The target is a DUF968 domain-containing protein from Dyadobacter, possibly just one domain of it.

Target sequence: MPRIKPKRITDAGFLHFLRSLPCLCSGRMGQVTAHHLLDTGLRGMGLKSPDRYAIPLDWKIHDALHRAGDETMFLAGYGITDAMDIADQFYECYLNNDHETPYDYIMRRFL

Starting nanobody (VHH), numbered sequentially along the chain: QVQLQESGGGLVQAGGSLRLSCAASGNTSGINAIGWYRQAPGKEREFVAAISKRGRTLYADSVKGRFTISRDNAKNTVYLQMNSLKPEDTAVYYCASDNLKYWGQGTQVTVSS

The predicted pose of the binder on its target:
Amino acid sequence: MPRIKPKRITDAGFLHFLRSLPCLCSGRMGQVTAHHLLDTGLRGMGLKSPDRYAIPLDWKIHDALHRAGDETMFLAGYGITDAMDIADQFYECYLNNDHETPYDYIMRRFL
Amino acid sequence: QVQLQESGGGLVQAGGSLRLSCAASGNTSGINAIGWYRQAPGKEREFVAAISKRGRTLYADSVKGRFTISRDNAKNTVYLQMNSLKPEDTAVYYCASDNLKYWGQGTQVTVSS
């Protein structure tokens, strides 16, 4: 039996994975960023959001979100009211090397 | 092929409470969250609260601490408990699926001072 250490999942790897996905809000490929969710409950403890709590947004959507200044209301305008669950699901898929399920999830929103 | 039906609206005095229901029927397997939105006369529709398939809740700042959203999966029904109602809460309340594909027809909430 080969000696294999458990794969250590890095935050940078997940962010790279998210940048390969379509934008959650627009379905567009390319120039996708990993947007850290602001409403995670950790800011009251002086903590930045973990990388696992991020979603893929293209630069145009990401810029519009920053200009709007209210993440919850902005995402709800796109029907995205479960962003924490989406991030959890995508992170679980990432840990299992399942890159297709997050892609399919996003694209089904635009069918 | 999803239908959403709101109920529970009405007239109530400020400080009072109402409970709205959103019953979902049809093929709901593709719905990952149900949200409440409201629209007052002359204003744009705004987000109120949502609950995901996994039970996570989200609230607009204007309703935090006063409104509670919950879900009964056996009944395919989402509830919005609205306490400490204010005249500013007067609006037509709509429930909607995630991705805003399916909407109910709305239920009127009127809060008198």

All structures and binding effects described here were predicted by computation, and none was measured.

The first mutant carried A33→H in the nanobody's CDR1, where the alanine rested against target D82. The modelled interface deteriorated sharply, and the starting design remained the incumbent. No reliable binding pose emerged. An imidazole ring needs much more room than a methyl group, and the space beside D82 probably could not provide it.

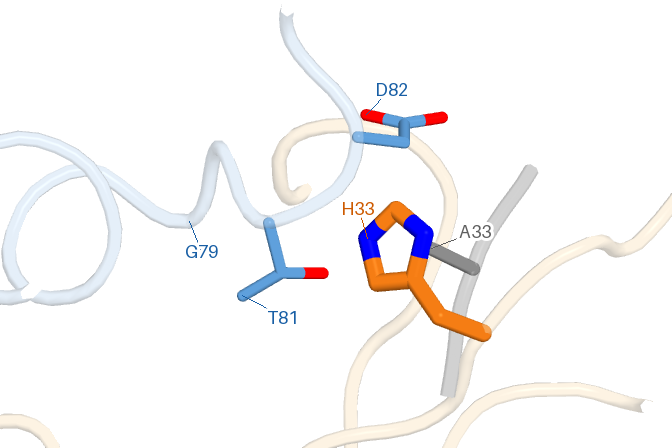
A33→H near target G79, T81 and D82, with the old side chain in gray, the new one in orange and target residues in blue. The close-ups each come from a single predicted structure, whose polar contacts are dashed; the text follows the consensus of the predictions, so the two can differ.

In CDR3, L100→I altered a leucine that lay against target Y78 and G79. The result was a large deterioration of the modelled interface, and the mutant could not be placed with confidence. Isoleucine matches leucine in size and hydrophobicity but branches closer to the backbone, which suggests that shape mattered here.

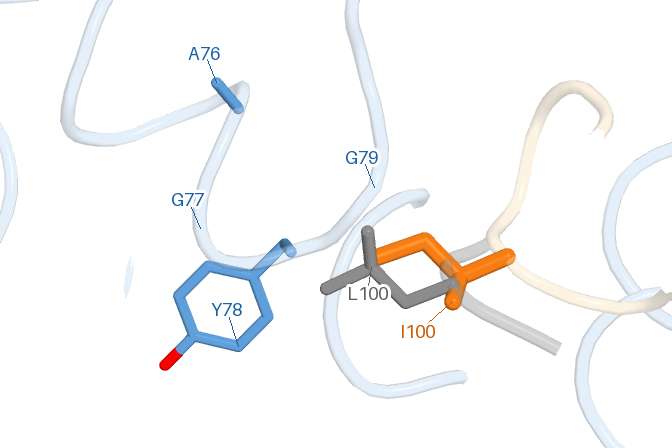
L100→I beside target A76, G77, Y78 and G79.

L100→N gave the same contact with target Y78 and G79 a polar side chain. Again the modelled interface deteriorated badly, leaving no dependable pose. Asparagine branches where leucine does, but its amide needs hydrogen-bond partners and may have been a poor substitute for a nonpolar surface.

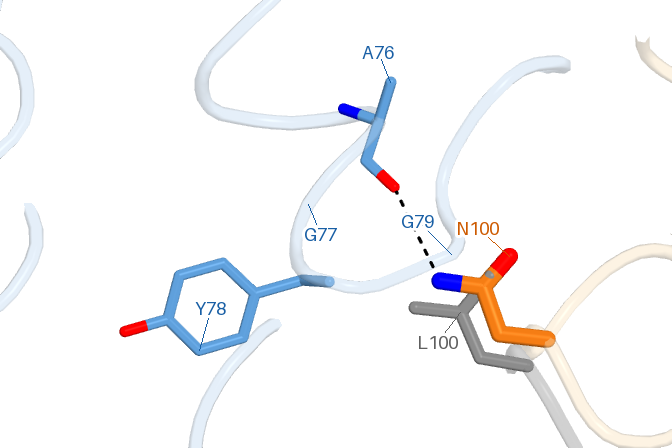
L100→N with target residues A76 through G79.

With L100→W, a large aromatic ring replaced the leucine touching target Y78 and G79. This mutant's modelled interface deteriorated severely, and its position on the target was uncertain. Extra hydrophobic area was evidently not enough, perhaps because the rigid indole could not fit where leucine had.

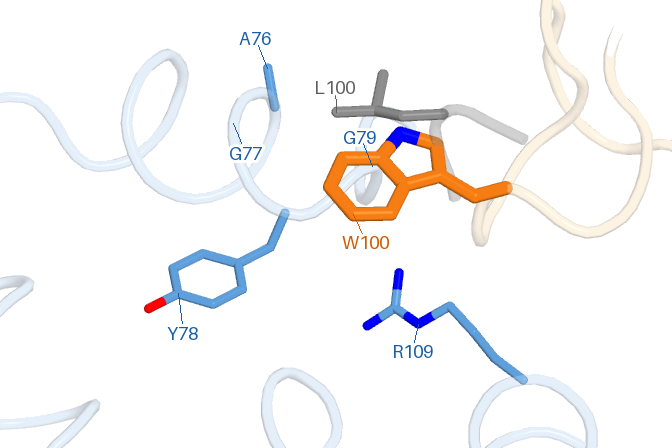
L100→W alongside target A76, G77, Y78, G79 and R109.

L100→S put a small, polar residue in place of that leucine, next to target Y78 and G79. A steep deterioration of the modelled interface followed, with no convincing pose. Serine probably left too little side chain to pack. Taken together, the substitutions suggested a need for both leucine's shape and its nonpolar character.

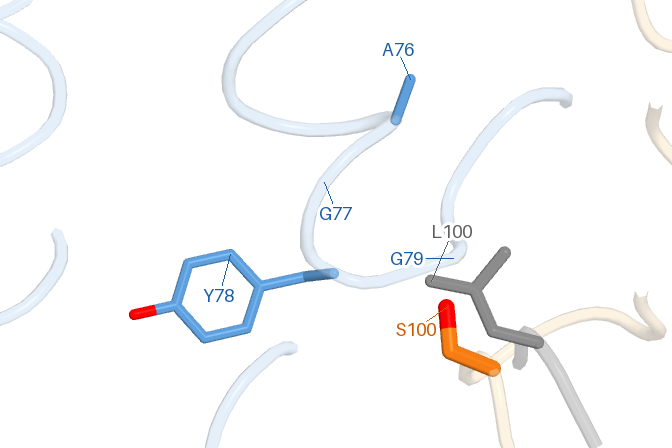
L100→S next to the target stretch from A76 to G79.

Y59→G removed a CDR2 tyrosine that only grazed target T72. The modelled interface improved, and this mutant became the incumbent. The glycine made no consistent contact with the target, so the contacts did not explain the gain. Greater backbone freedom may have helped neighboring binder residues settle.

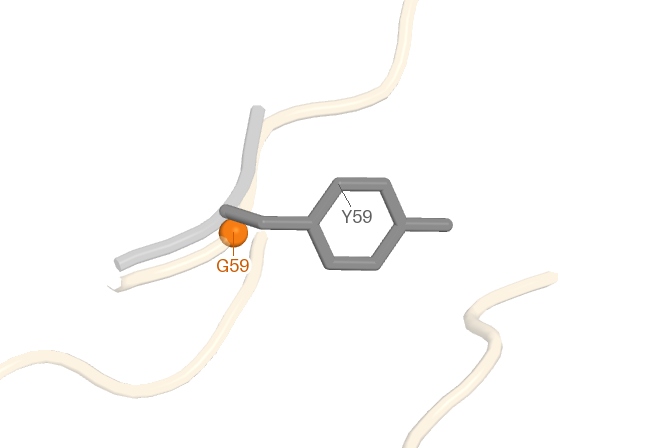
Y59→G, with no target residue close enough to be drawn.

On the new incumbent, L58→F enlarged the adjacent CDR2 leucine, which packed against target T72 and T81. The modelled interface deteriorated greatly, and no trustworthy pose was found. Leucine can nestle against threonine methyl groups, whereas the broader, flat phenyl ring may have been unable to follow that surface.

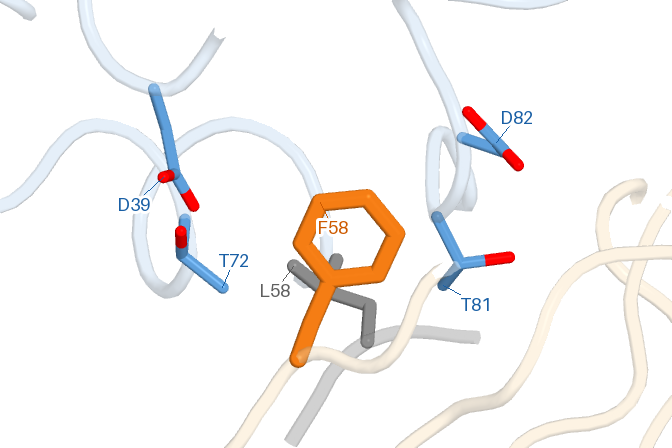
L58→F among target D39, T72, T81 and D82.

The CDR1 mutation N32→S shortened an asparagine that lightly brushed target D82 and Y105. Relative to the incumbent, the modelled interface deteriorated. The serine nevertheless hydrogen-bonded to both residues, while binder N99 gained packing against target R109 and binder K101 a hydrogen bond to the backbone of target L111. These additions did not account for the decline, though new hydrogen bonds can yield little when they merely replace bonds to water.

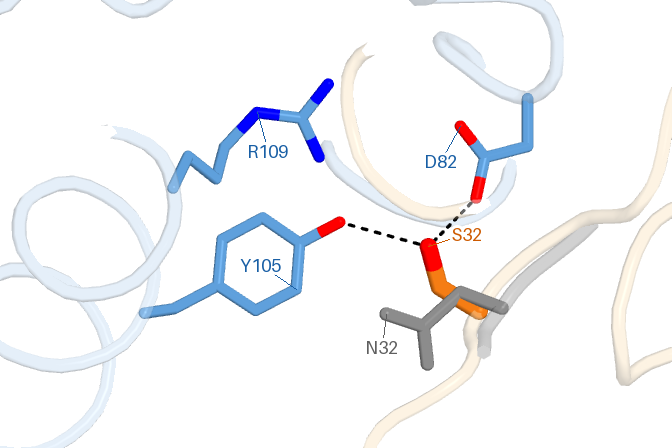
N32→S with target D82, Y105 and R109.

N32→Y introduced an aromatic ring at the same marginal contact with target D82 and Y105. Here too the modelled interface deteriorated. The tyrosine packed against target Y105 and R108, binder R56 gained packing on target D85, and the backbone of binder D98 hydrogen-bonded to target R109. Both replacements for N32 had thus added contacts without benefit, so the asparagine may have mattered more for the shape of its own loop.

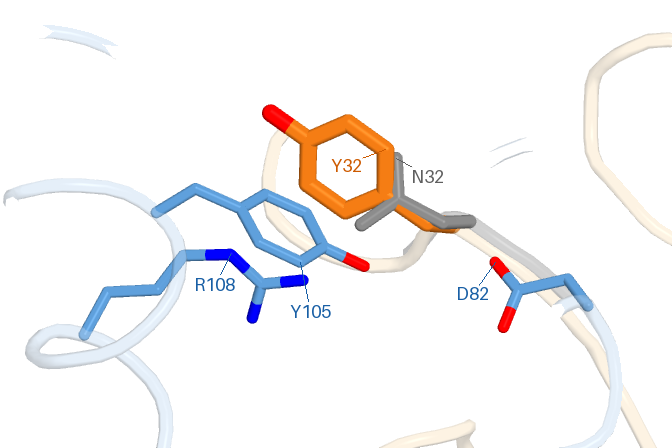
N32→Y with target D82, Y105 and R108.

R56→Y replaced a CDR2 arginine that lay against target M84 and formed salt bridges with target D85 and D88. The modelled interface deteriorated, and the incumbent stood. The tyrosine packed against all three residues and hydrogen-bonded to D88. Elsewhere, binder S52 gained packing on target D82 and the backbones of binder K53 and R54 hydrogen-bonded to target D85, while binder L100 lost touch with target Y78. These neutral contacts probably repaid only part of the cost of losing the salt bridges.

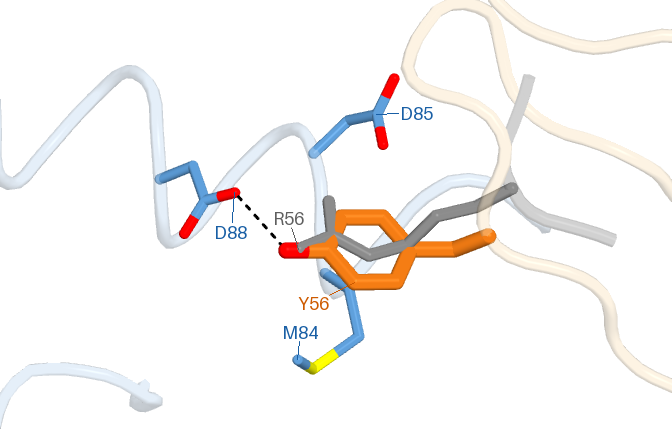
R56→Y facing target M84, D85 and D88.

R56→G stripped away the side chain that touched target M84 and paired with D85 and D88. This time the deterioration of the modelled interface was large, and the mutant had no credible pose. Glycine could supply neither packing nor charge, and it may also have loosened the loop.

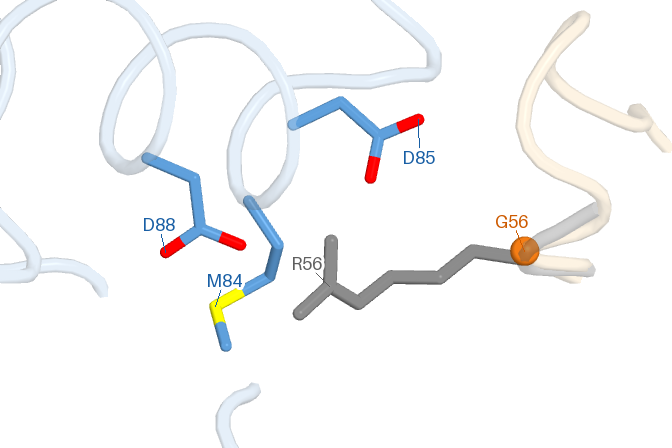
R56→G laid onto the incumbent's pose, with target M84, D85 and D88.

Nearby in CDR2, R54→V replaced an arginine that, in the incumbent, packed on target D85 and formed salt bridges with target D88 and E92. The modelled interface deteriorated drastically, with no pose that could be trusted. A short, nonpolar valine presumably could neither reach those carboxylates nor balance their charge.

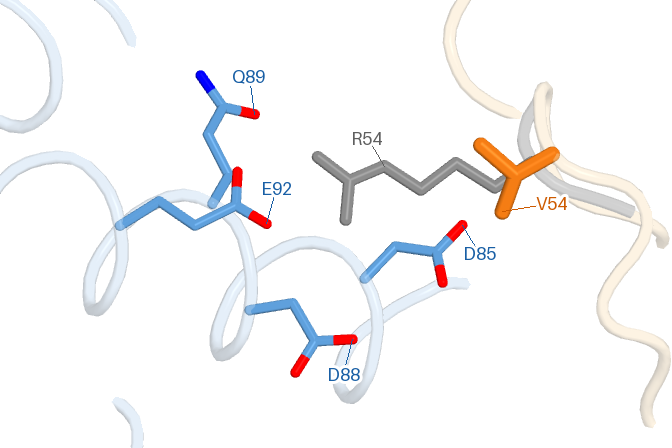
R54→V superimposed on the incumbent's pose, near target D85, D88, Q89 and E92.

R56→K kept a positive charge at the position contacting target M84, D85 and D88. The modelled interface deteriorated heavily, and the mutant could not be confidently positioned. Charge alone therefore seemed insufficient. Arginine's flat guanidinium group can share hydrogen bonds between two carboxylates, an arrangement that the shorter lysine, with its compact amine, may have failed to reproduce.

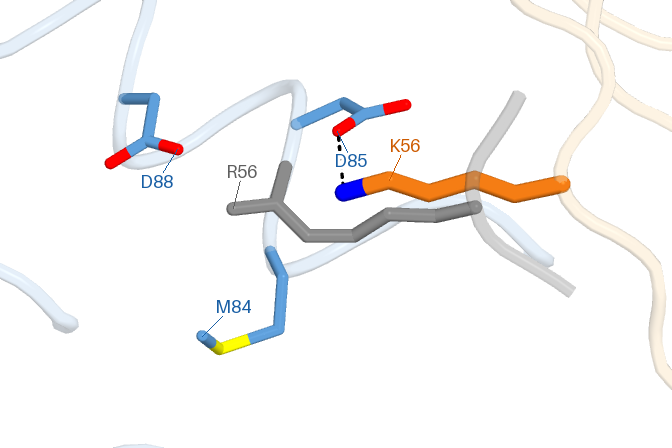
R56→K opposite target M84, D85 and D88.

A50→L enlarged a CDR2 alanine that sat against target T81. A major deterioration of the modelled interface resulted, and no reliable pose remained. As at binder position 33, the alanine probably marked a place where the proteins came too close to admit a bigger side chain.

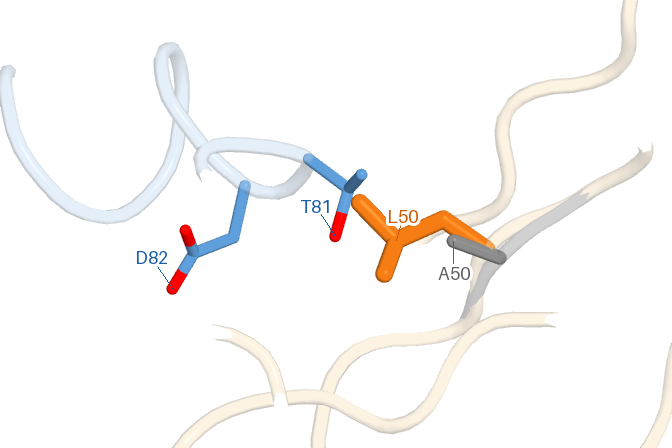
A50→L placed on the incumbent's pose, beside target T81 and D82.

L100→S was then made in the Y59→G background, where the leucine still touched target Y78 and G79. As before, the modelled interface deteriorated sharply and the pose was uncertain. Whatever the glycine had contributed, it apparently could not make up for the loss of leucine in CDR3.

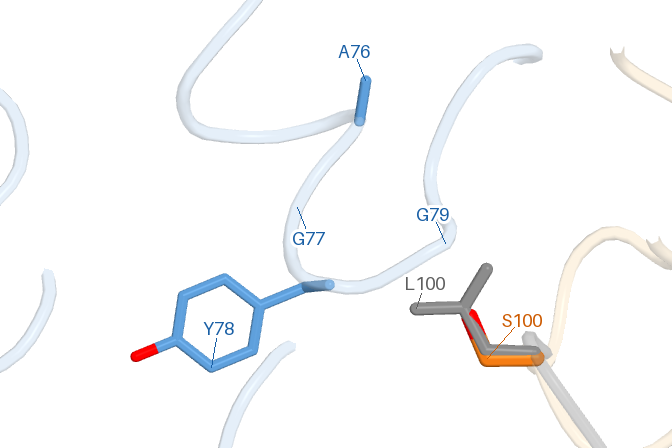
L100→S overlaid on the incumbent's pose, with target A76, G77, Y78 and G79.

R56→F exchanged the arginine contacting target M84, D85 and D88 for a purely nonpolar ring. The modelled interface deteriorated far below the incumbent's, without a convincing pose. Tyrosine, which differs only by a hydroxyl, had fared less badly, suggesting that its hydrogen bond to D88 was useful. The position seemed to need a long side chain with a well-placed hydrogen-bond donor.

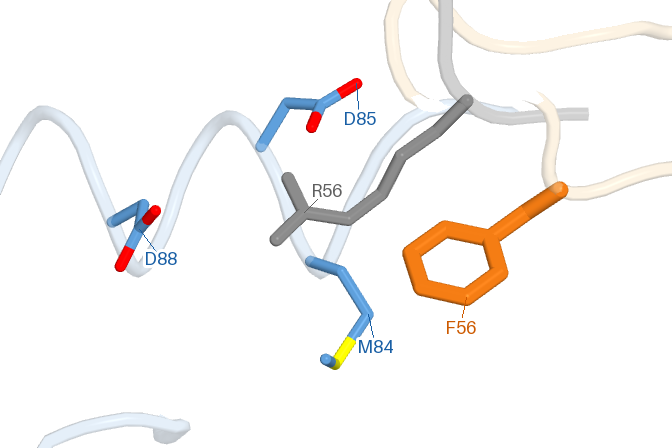
R56→F near target M84, D85 and D88.

In CDR3, D98→P removed an aspartate that sat close to the like charge of target D82. The modelled interface deteriorated severely, and no dependable pose was obtained. Proline restricts the backbone and lacks an amide hydrogen, so it may have distorted the loop carrying binder N99 and L100. Any benefit from removing the repulsion could not be separated from that effect.

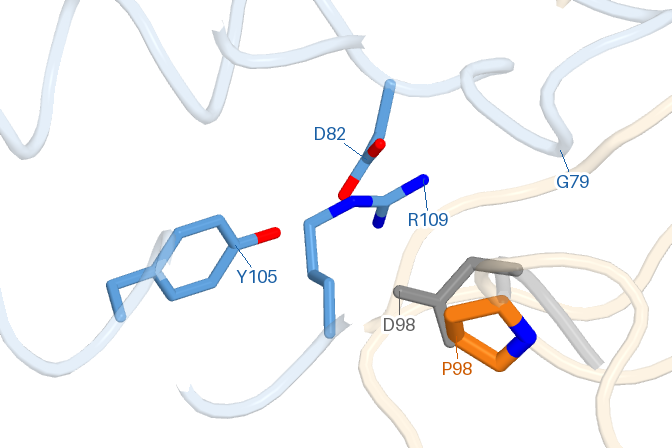
D98→P laid onto the incumbent's pose, with target G79, D82, Y105 and R109.

L58→D placed a carboxylate where leucine had packed against target T72 and T81. The deterioration of the modelled interface was again large, with no credible pose. Aspartate offered little nonpolar surface and would have brought negative charge toward an already acidic face. Since phenylalanine had also fared badly, the site probably called for a hydrophobic residue of about leucine's size.

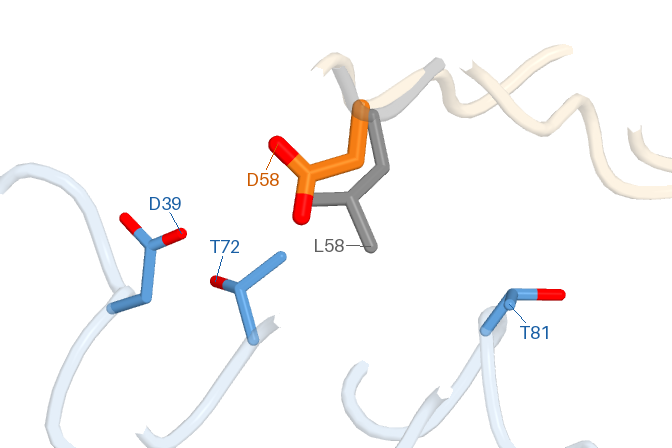
L58→D superimposed on the incumbent's pose, near target D39, T72 and T81.

K101→E reversed the charge of a CDR3 residue that had no lasting contact with the target. The modelled interface improved, making this mutant the incumbent. The glutamate made no stable contact either, but other residues shifted. Binder S52 gained packing on target D82, the backbone of binder R54 hydrogen-bonded to target D85, and binder N99 regained a backbone-to-backbone hydrogen bond with target G79 that had been present in the starting design. Binder L100 lost its contact with target Y78. The benefit was probably indirect, perhaps arising from a small repositioning of CDR3 or from longer-range electrostatics.

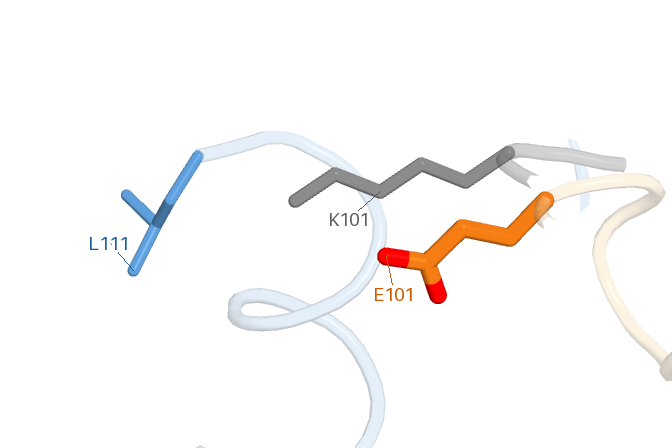
K101→E with target L111.

The best design overall carried Y59→G and K101→E. Its modelled interface improved on that of the starting nanobody, although it was predicted with only moderate confidence.

Final sequence: QVQLQESGGGLVQAGGSLRLSCAASGNTSGINAIGWYRQAPGKEREFVAAISKRGRTLGADSVKGRFTISRDNAKNTVYLQMNSLKPEDTAVYYCASDNLEYWGQGTQVTVSS

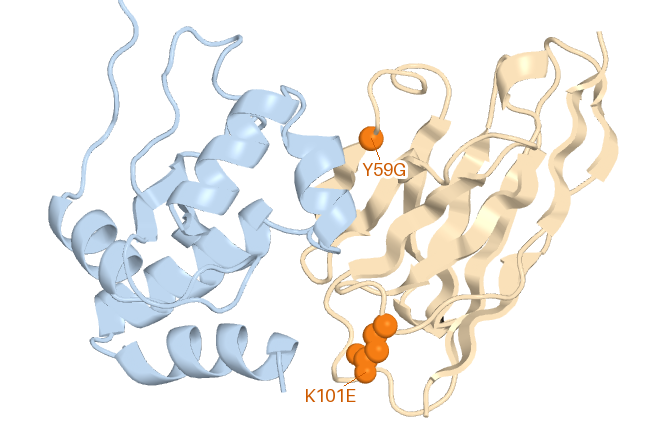
The whole final complex, with the target in pale blue, the binder in pale orange and the side chains that differ from the start as orange spheres.

For this target, the predictions favored arginines at binder positions 54 and 56, facing the acidic helical patch of target D85, D88 and E92, with binder S52 adding a hydrogen bond to D85. At position 56, tyrosine was the least damaging substitute, and lysine did not preserve the modelled interface. They also favored close, nonpolar packing, with small alanines at binder positions 33 and 50 against target D82 and T81, and leucines at 58, against target T72 and T81, and at 100, against target G79. Framework residue F47 covered target T72, M73, A76 and T81, and binder N99 paired with the G79 backbone and packed on target R109, though neither binder residue was mutated.

The predictions argued against bulk at binder positions 33 and 50, against every tested replacement of the two leucines and two arginines, and against proline at 98. Extra contacts from position 32 did not help. Binder D61 and D98 remained near the like charges of target D70 and D82, and whether gentler substitutions there would help is unknown. Both predicted gains came from positions that had little or no contact with the target, so the results favored keeping the contacting side chains and adjusting the residues beside them.